XkdN is a protein encoded by PBSX, a defective prophage of Bacillus subtilis.

Target sequence: MSMNENMSEEQILDQLFEAAERLPEENVRIQRLDLLLTLRGLTSSKVDQIRERCTIRKTVKGRTEEKVDTETFNALLISEATVKMNVRGLELSGWGDNRITGRMKLSGGEQAVRRMLLAGELDAVGDKVLELSGFGVEIEDLKN

The starting design was a helical minibinder of 77 residues: NVIAELQRELRRLRRRLRRILRERRAVRRALAAATGSSRAARRRRRRDRRRYLQLMADAFFTQIDIDFVLRALARLS

Modelled complex:
Amino acid sequence: MSMNENMSEEQILDQLFEAAERLPEENVRIQRLDLLLTLRGLTSSKVDQIRERCTIRKTVKGRTEEKVDTETFNALLISEATVKMNVRGLELSGWGDNRITGRMKLSGGEQAVRRMLLAGELDAVGDKVLELSGFGVEIEDLKN
Amino acid sequence: NVIAELQRELRRLRRRLRRILRERRAVRRALAAATGSSRAARRRRRRDRRRYLQLMADAFFTQIDIDFVLRALARLS
Repeated sequence: MSMNENMSEEQILDQLFEAAERLPEENVRIQRLDLLLTLRGLTSSKVDQIRERCTIRKTVKGRTEEKVDTETFNALLISEATVKMNVRGLELSGWGDNRITGRMKLSGGEQAVRRMLLAGELDAVGDKVLELSGFGVEIEDLKN
Repeated sequence: NVIAELQRELRRLRRRLRRILRERRAVRRALAAATGSSRAARRRRRRDRRRYLQLMADAFFTQIDIDFVLRALARLS
């Protein structure tokens, strides 16, 4: 196989598939906190992991019923989608950064999200995470 | 046959996702328009916020199901 800039069909397809799997990112600013978030879309696999962490199982009359704790789910969603934070020049790895959770004595980034964001801010960030996670794919039905 | 059943399930899931996203936008608009500090107004906002959070989760879960069906169809073709 020539290595001099000619790509095999397999290499071309591999690059296409890798590019198609690259997750979109966007910066969002929380004006009240002067806090810049870098958000990345979530894969189906990651969202499923979050769902399992938030699923409460109860046995009622011998049957197992599952209920998702949606408050925790949405906070985890935002925490997991936040891949970088910046506040006035200080760069943090995300809501679970030890400099946040250790100082606030929290067990995880989702607690920091719930503690620090107002309800409207949490909703707006959640909307962006939904958009970045591919729900614009239904737009493909607009092929007219 | 299995392919036809998966195609029907895919259409069902896509309809469900559209309904979820439409309702989510409506609840978001209601939350943005909500005013007042009365006990009834606060109770309504809490109810709408709970519904909004549930619709957000439902959208993600429905998309996971769609992705699963799409992968199954790809394997059979």

The site on XkdN is mostly helical. Val47, Phe73, Leu77, Val129, Leu130 and the loop residue Phe135 form a hydrophobic patch, with Ser44, Asp48 and Arg51 on one flank and the acidic Glu71, Asp123 and Asp127 on the other. The binder's second helix lay across the patch, while its first reached toward Asp127.

All structures and binding changes described here were computed, and none was measured.

## Variant 1: L21E and F60L

Predicted binding was far weaker than for the starting design, and the model found no reliable pose. The binder's Phe60 had sat amid the hydrophobic patch, while Leu21 only grazed the target's Leu130. A smaller leucine might underfill the patch, and glutamate brings charge to its edge, but either mutation could be responsible.

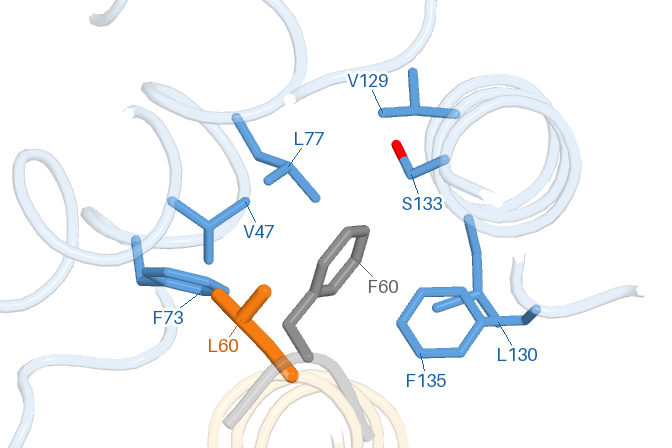
F60L laid onto the earlier pose near the target's Val47, Phe73 and Leu130, with the old side chain gray, the new one orange and target residues blue. These views use one predicted model apiece and draw its polar contacts as dashes; a bond that most other predictions lack is treated as absent in the text.

## Variant 2: L21K and M56I

This pair underperformed badly in silico, leaving the binder's placement uncertain. Its Met56 had rested against the target's Asn74, Gly126, Asp127 and Leu130. Isoleucine branches near the backbone and may fit that space poorly, though the new charge at position 21 could also be the cause.

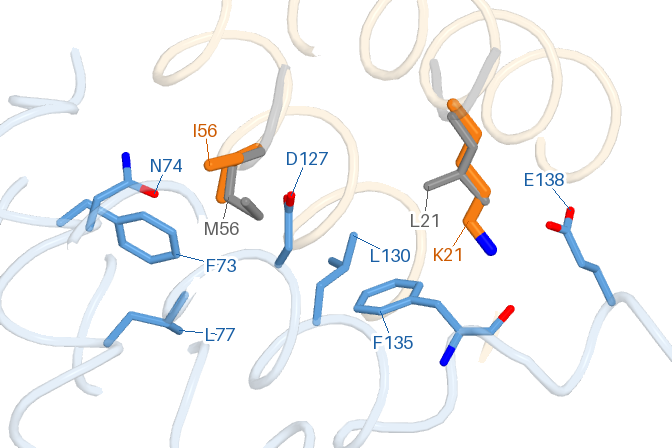
M56I and L21K laid onto the earlier pose, near the target's Asn74, Asp127, Leu130 and Phe135.

## Variant 3: R24E

Predicted affinity fell sharply, and no dependable complex emerged. The binder's Arg24 had formed a salt bridge with the target's Asp127 and leaned on Leu130. Reversing its charge probably turned attraction into repulsion.

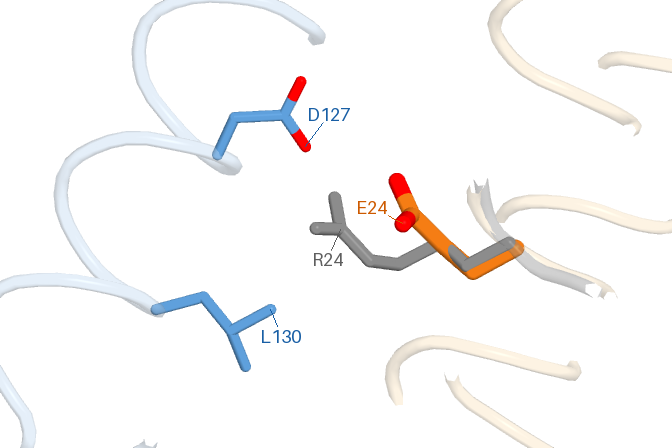
R24E laid onto the earlier pose, beside the target's Asp127 and Leu130.

## Variant 4: D67Q

With this mutation, predicted binding was much weaker and the pose unresolved. The binder's Asp67 had hydrogen-bonded to the target's Ser44. Glutamine can make such bonds too, but it is longer and neutral, so reach or charge may matter here.

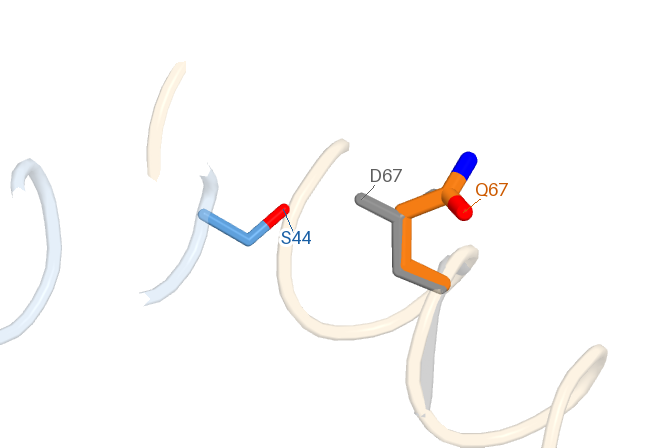
D67Q laid onto the earlier pose, next to the target's Ser44.

## Variant 5: F61Y

Predicted affinity decreased steeply, with no trustworthy pose. The binder's Phe61 had nestled against the target's Arg51, Val68 and Phe73. Tyrosine adds only a hydroxyl, which suggests little room, or no suitable polar partner, at the ring's tip.

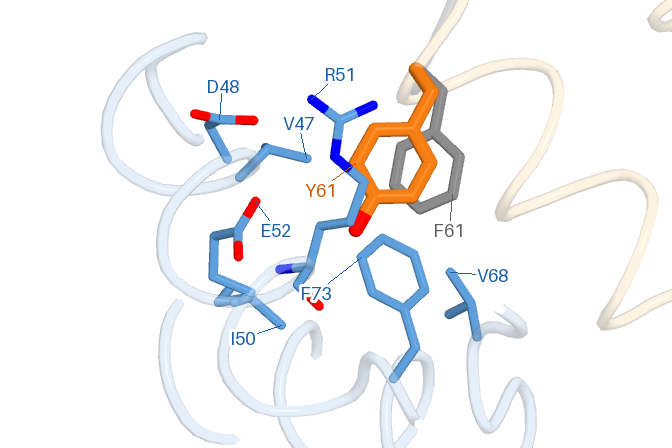
F61Y laid onto the earlier pose, among target residues including Arg51, Val68 and Phe73.

## Variant 6: I64V

Predicted binding was stronger, and this variant became the running best. The binder's Ile64 had touched the target's Ser44, Val47 and Asp48, and valine kept Ser44 and Val47. The binder's Met56 also lost contact with the target's Asp127. A smaller side chain may let the helix settle more comfortably, but lost contacts alone do not explain the gain.

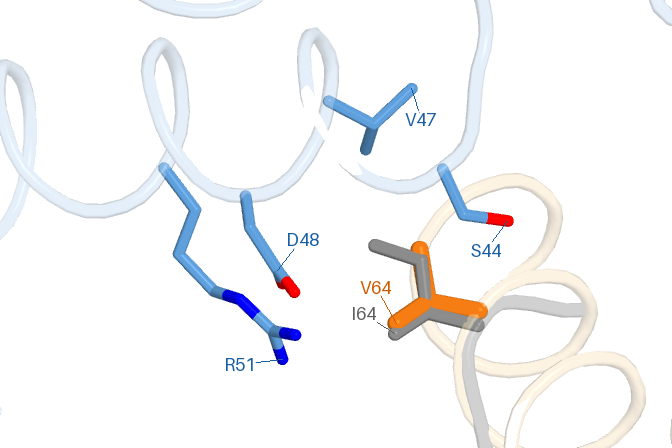
I64V with the target's Ser44, Val47, Asp48 and Arg51.

## Variant 7: R28M

Against the new running best, predicted affinity dropped a long way, and the model could not place the binder reliably. Its Arg28 had formed a salt bridge with the target's Asp127. Methionine is long but uncharged, and this design apparently depended on the charge pair.

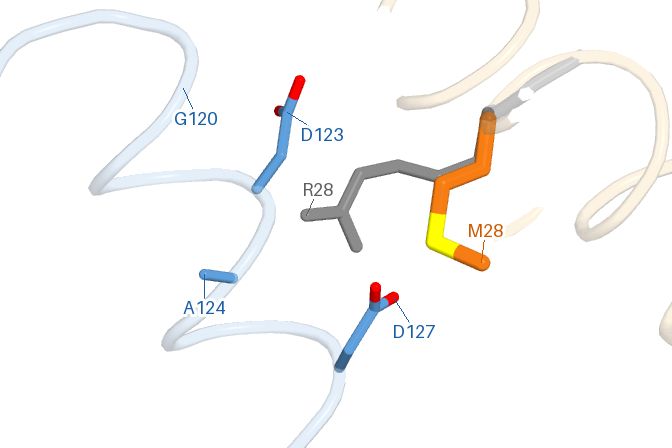
R28M laid onto the earlier pose, near the target's Asp123 and Asp127.

## Variant 8: R28M and M56L

This variant also underperformed heavily in silico and gave no convincing pose. It removed the same salt bridge and altered the binder's Met56, which had lain against the target's Asn74, Gly126 and Leu130. Since R28M alone had a similar effect, the result says little about leucine.

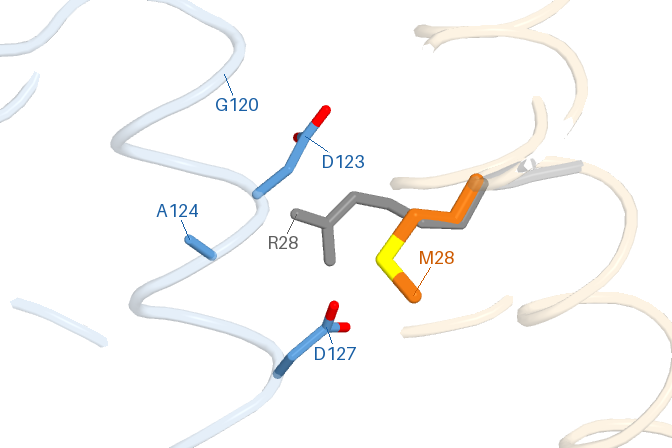
R28M laid onto the earlier pose, with the target's Gly120, Asp123, Ala124 and Asp127.

## Variant 9: I20T and R24Y

Predicted affinity rose, and both mutations joined the running best. The binder's Tyr24 replaced arginine's salt bridge to the target's Asp127 with a hydrogen bond and packed against Leu130, a good match for a spot where acid meets hydrocarbon. The binder's Arg49 also gained a salt bridge to the target's Glu71, and Val64 reached the target's Asp48. Position 20 made no lasting contact before or after, so tyrosine is the likelier contributor, though it was never tested alone.

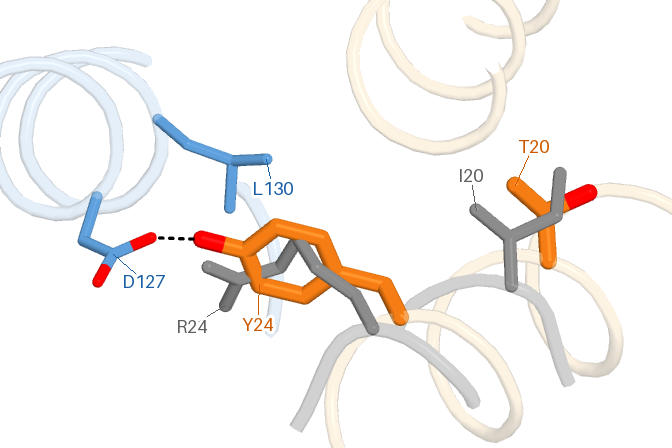
R24Y and I20T, with the target's Asp127 and Leu130.

## Variant 10: F60K

Predicted binding weakened drastically, and no credible pose remained. The binder's Phe60 had touched the whole hydrophobic patch as well as the target's Ser133. Lysine would give up that broad ring and bury a charge among nonpolar side chains, both probably costly.

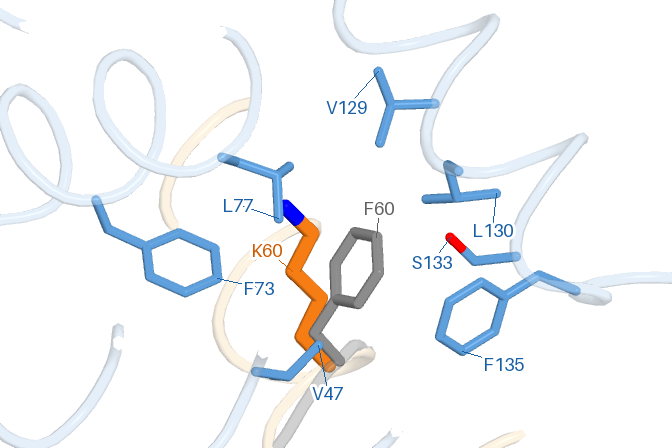
F60K laid onto the earlier pose, amid the target's Val47, Phe73, Leu77, Leu130 and Phe135.

## Variant 11: A30R

Predicted affinity was essentially unchanged, so the running best stood. Neither alanine nor arginine at this position on the binder's first helix made steady contact with XkdN.

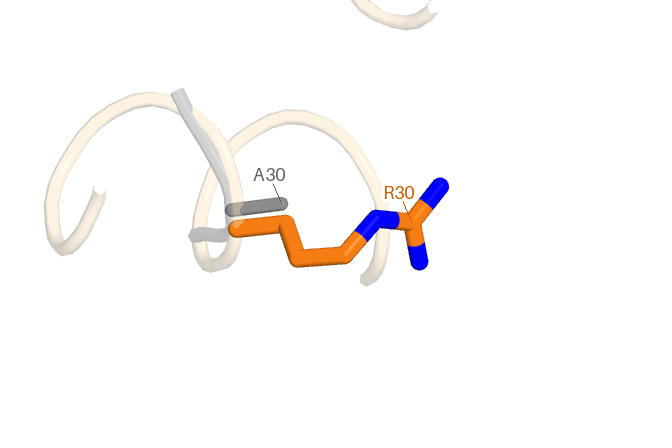
A30R, with no target residue close enough to be drawn.

## Variant 12: F60W and F61L

The pair underperformed by a wide margin in silico. The binder's Trp60 kept phenylalanine's contacts and added the target's Leu42, while Leu61 held on to the target's Arg51 but lost Val68 and Phe73. That lost packing could explain the decline, as could crowding by the larger tryptophan.

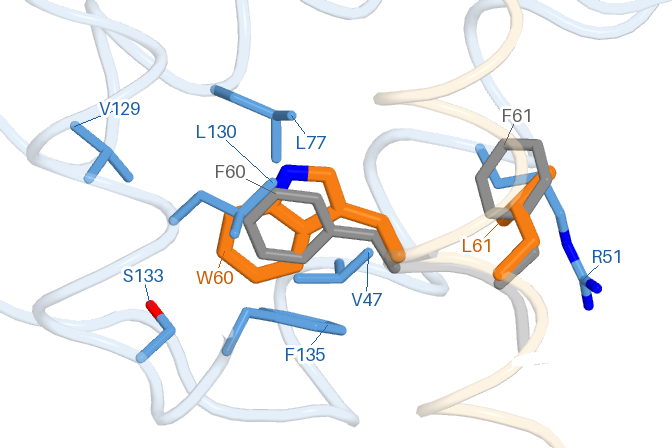
F60W and F61L, with target residues including Val47, Arg51, Leu77 and Phe135.

## Variant 13: M56L and F68K

Predicted affinity increased, and both mutations were carried forward. The binder's Phe68 had made no steady contact, whereas Lys68 formed a salt bridge with the target's Asp48, despite the like charge of the target's Arg51 nearby. The binder's Leu56 kept methionine's packing on the target's Leu77 and Leu130 but lost Gly126. The new charge pair is a plausible reason for the gain, although leucine may have contributed.

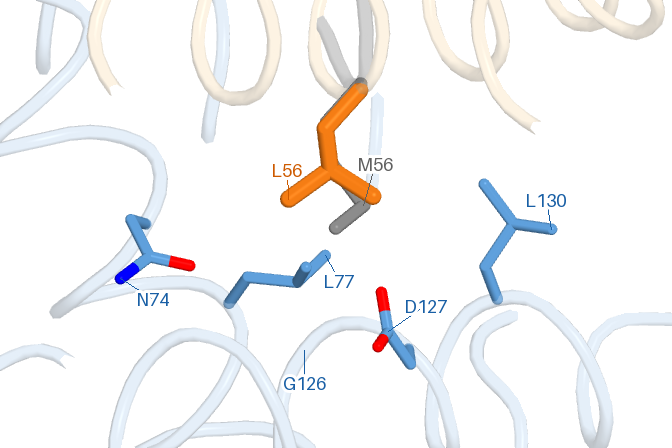
M56L near the target's Asn74, Leu77, Gly126 and Leu130.

## Variant 14: L17Y and V64I

Predicted binding was far weaker, and the pose became uncertain. The binder's Leu17 had rested on the target's Phe135, where tyrosine may be too bulky. V64I undid an earlier gain beside the target's Ser44, Val47 and Asp48. Isoleucine had allowed a pose in the starting design, so it may not account for the whole loss.

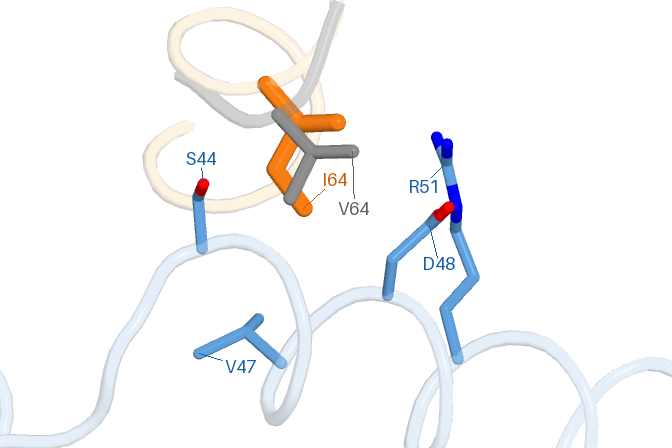
V64I beside the target's Ser44, Val47, Asp48 and Arg51.

## Variant 15: R28M

This time predicted affinity held about level, and the running best kept its arginine. The binder's Met28 still touched the target's Asp127 but formed no salt bridge, and the binder's Tyr52 lost its hydrogen bond to the same residue. The contrast with variant 7 suggests that the mutations adopted since then had made the interface less reliant on this charge pair.

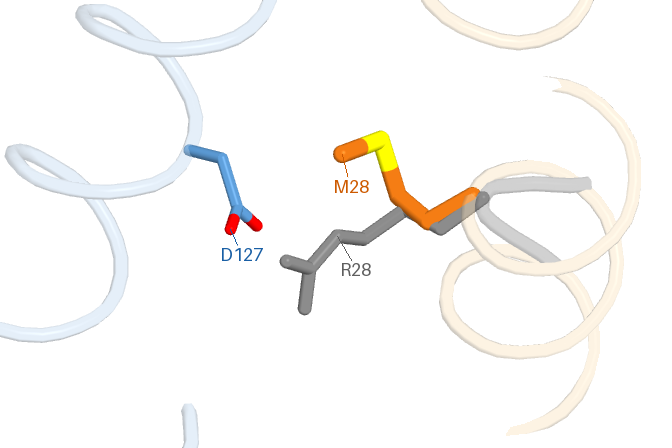
R28M next to the target's Asp127.

## Variant 16: R49I

Predicted affinity fell steeply. The binder's Arg49 had formed salt bridges with the target's Glu71 and Asp123 and packed against Ala119, while the short, neutral isoleucine made no lasting contact. Elsewhere on the binder, Tyr52 lost its bond to the target's Asp127 and Leu17 left the target's Phe135. Fresh contacts from the binder's Leu21 and Ala59, to the target's Leu130 and Phe135 respectively, apparently could not compensate.

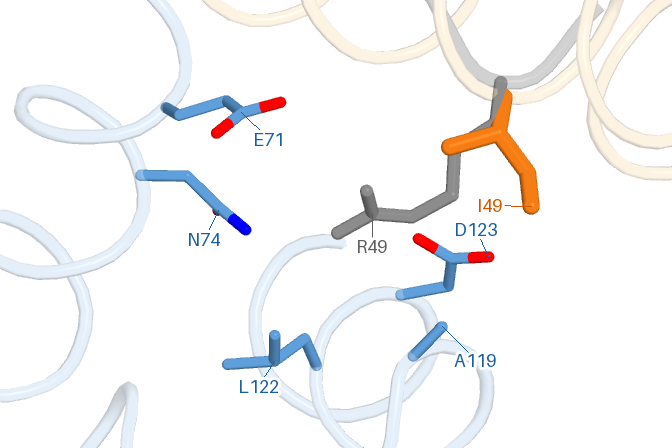
R49I with the target's Glu71, Asn74, Ala119, Leu122 and Asp123.

## Variant 17: N1S and R29A

The variant performed about as well as the running best in silico and was not adopted. Neither binder position had steady contact with XkdN before or after. The binder's Leu17 and Leu21 both slipped off the target's Phe135, suggesting that those contacts were not essential.

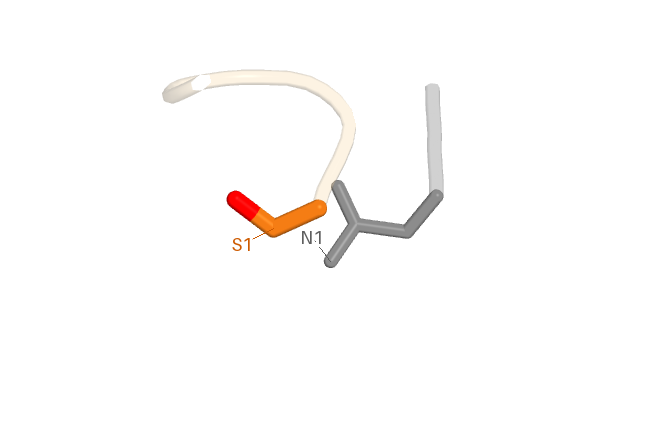
N1S, with no target residue near enough to be shown.

## What the predictions favor

The best design overall was variant 13, carrying I20T, R24Y, M56L, I64V and F68K. Its predicted binding was far stronger than the starting design's, and its interface was modelled with confidence.

Final sequence: NVIAELQRELRRLRRRLRRTLREYRAVRRALAAATGSSRAARRRRRRDRRRYLQLLADAFFTQVDIDKVLRALARLS

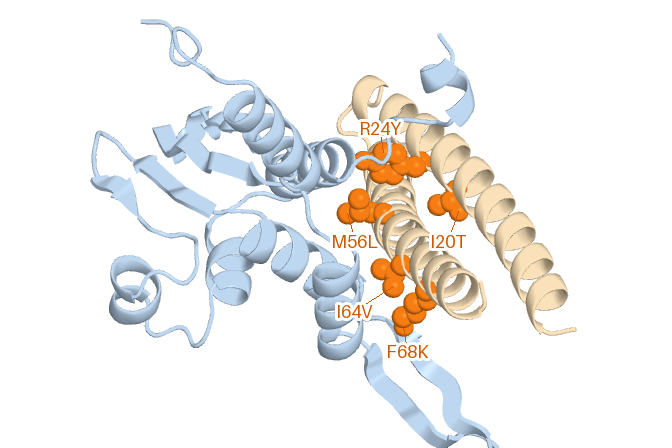
The final complex, with the target pale blue, the binder pale orange and side chains that differ from the start as orange spheres.

At the hydrophobic center, the predictions favor phenylalanine at binder positions 60 and 61, supported by leucine or methionine at 56. Lysine at 60 and tyrosine at 61 each sharply lowered predicted affinity, as did the combinations that resized either ring.

On the acidic flank, they favor Arg49 spanning the target's Glu71 and Asp123, with the binder's Tyr24, Tyr52 and Arg28 around the target's Asp127. The charge at 28 became dispensable only in the improved design. On the opposite flank, they favor a compact valine at 64, aspartate at 67 for the target's Ser44, and probably lysine at 68 for the target's Asp48.

The changes to avoid are those that bury a charge in the patch, set an acid against the target's Asp127, or remove the long, positively charged side chain at binder position 49.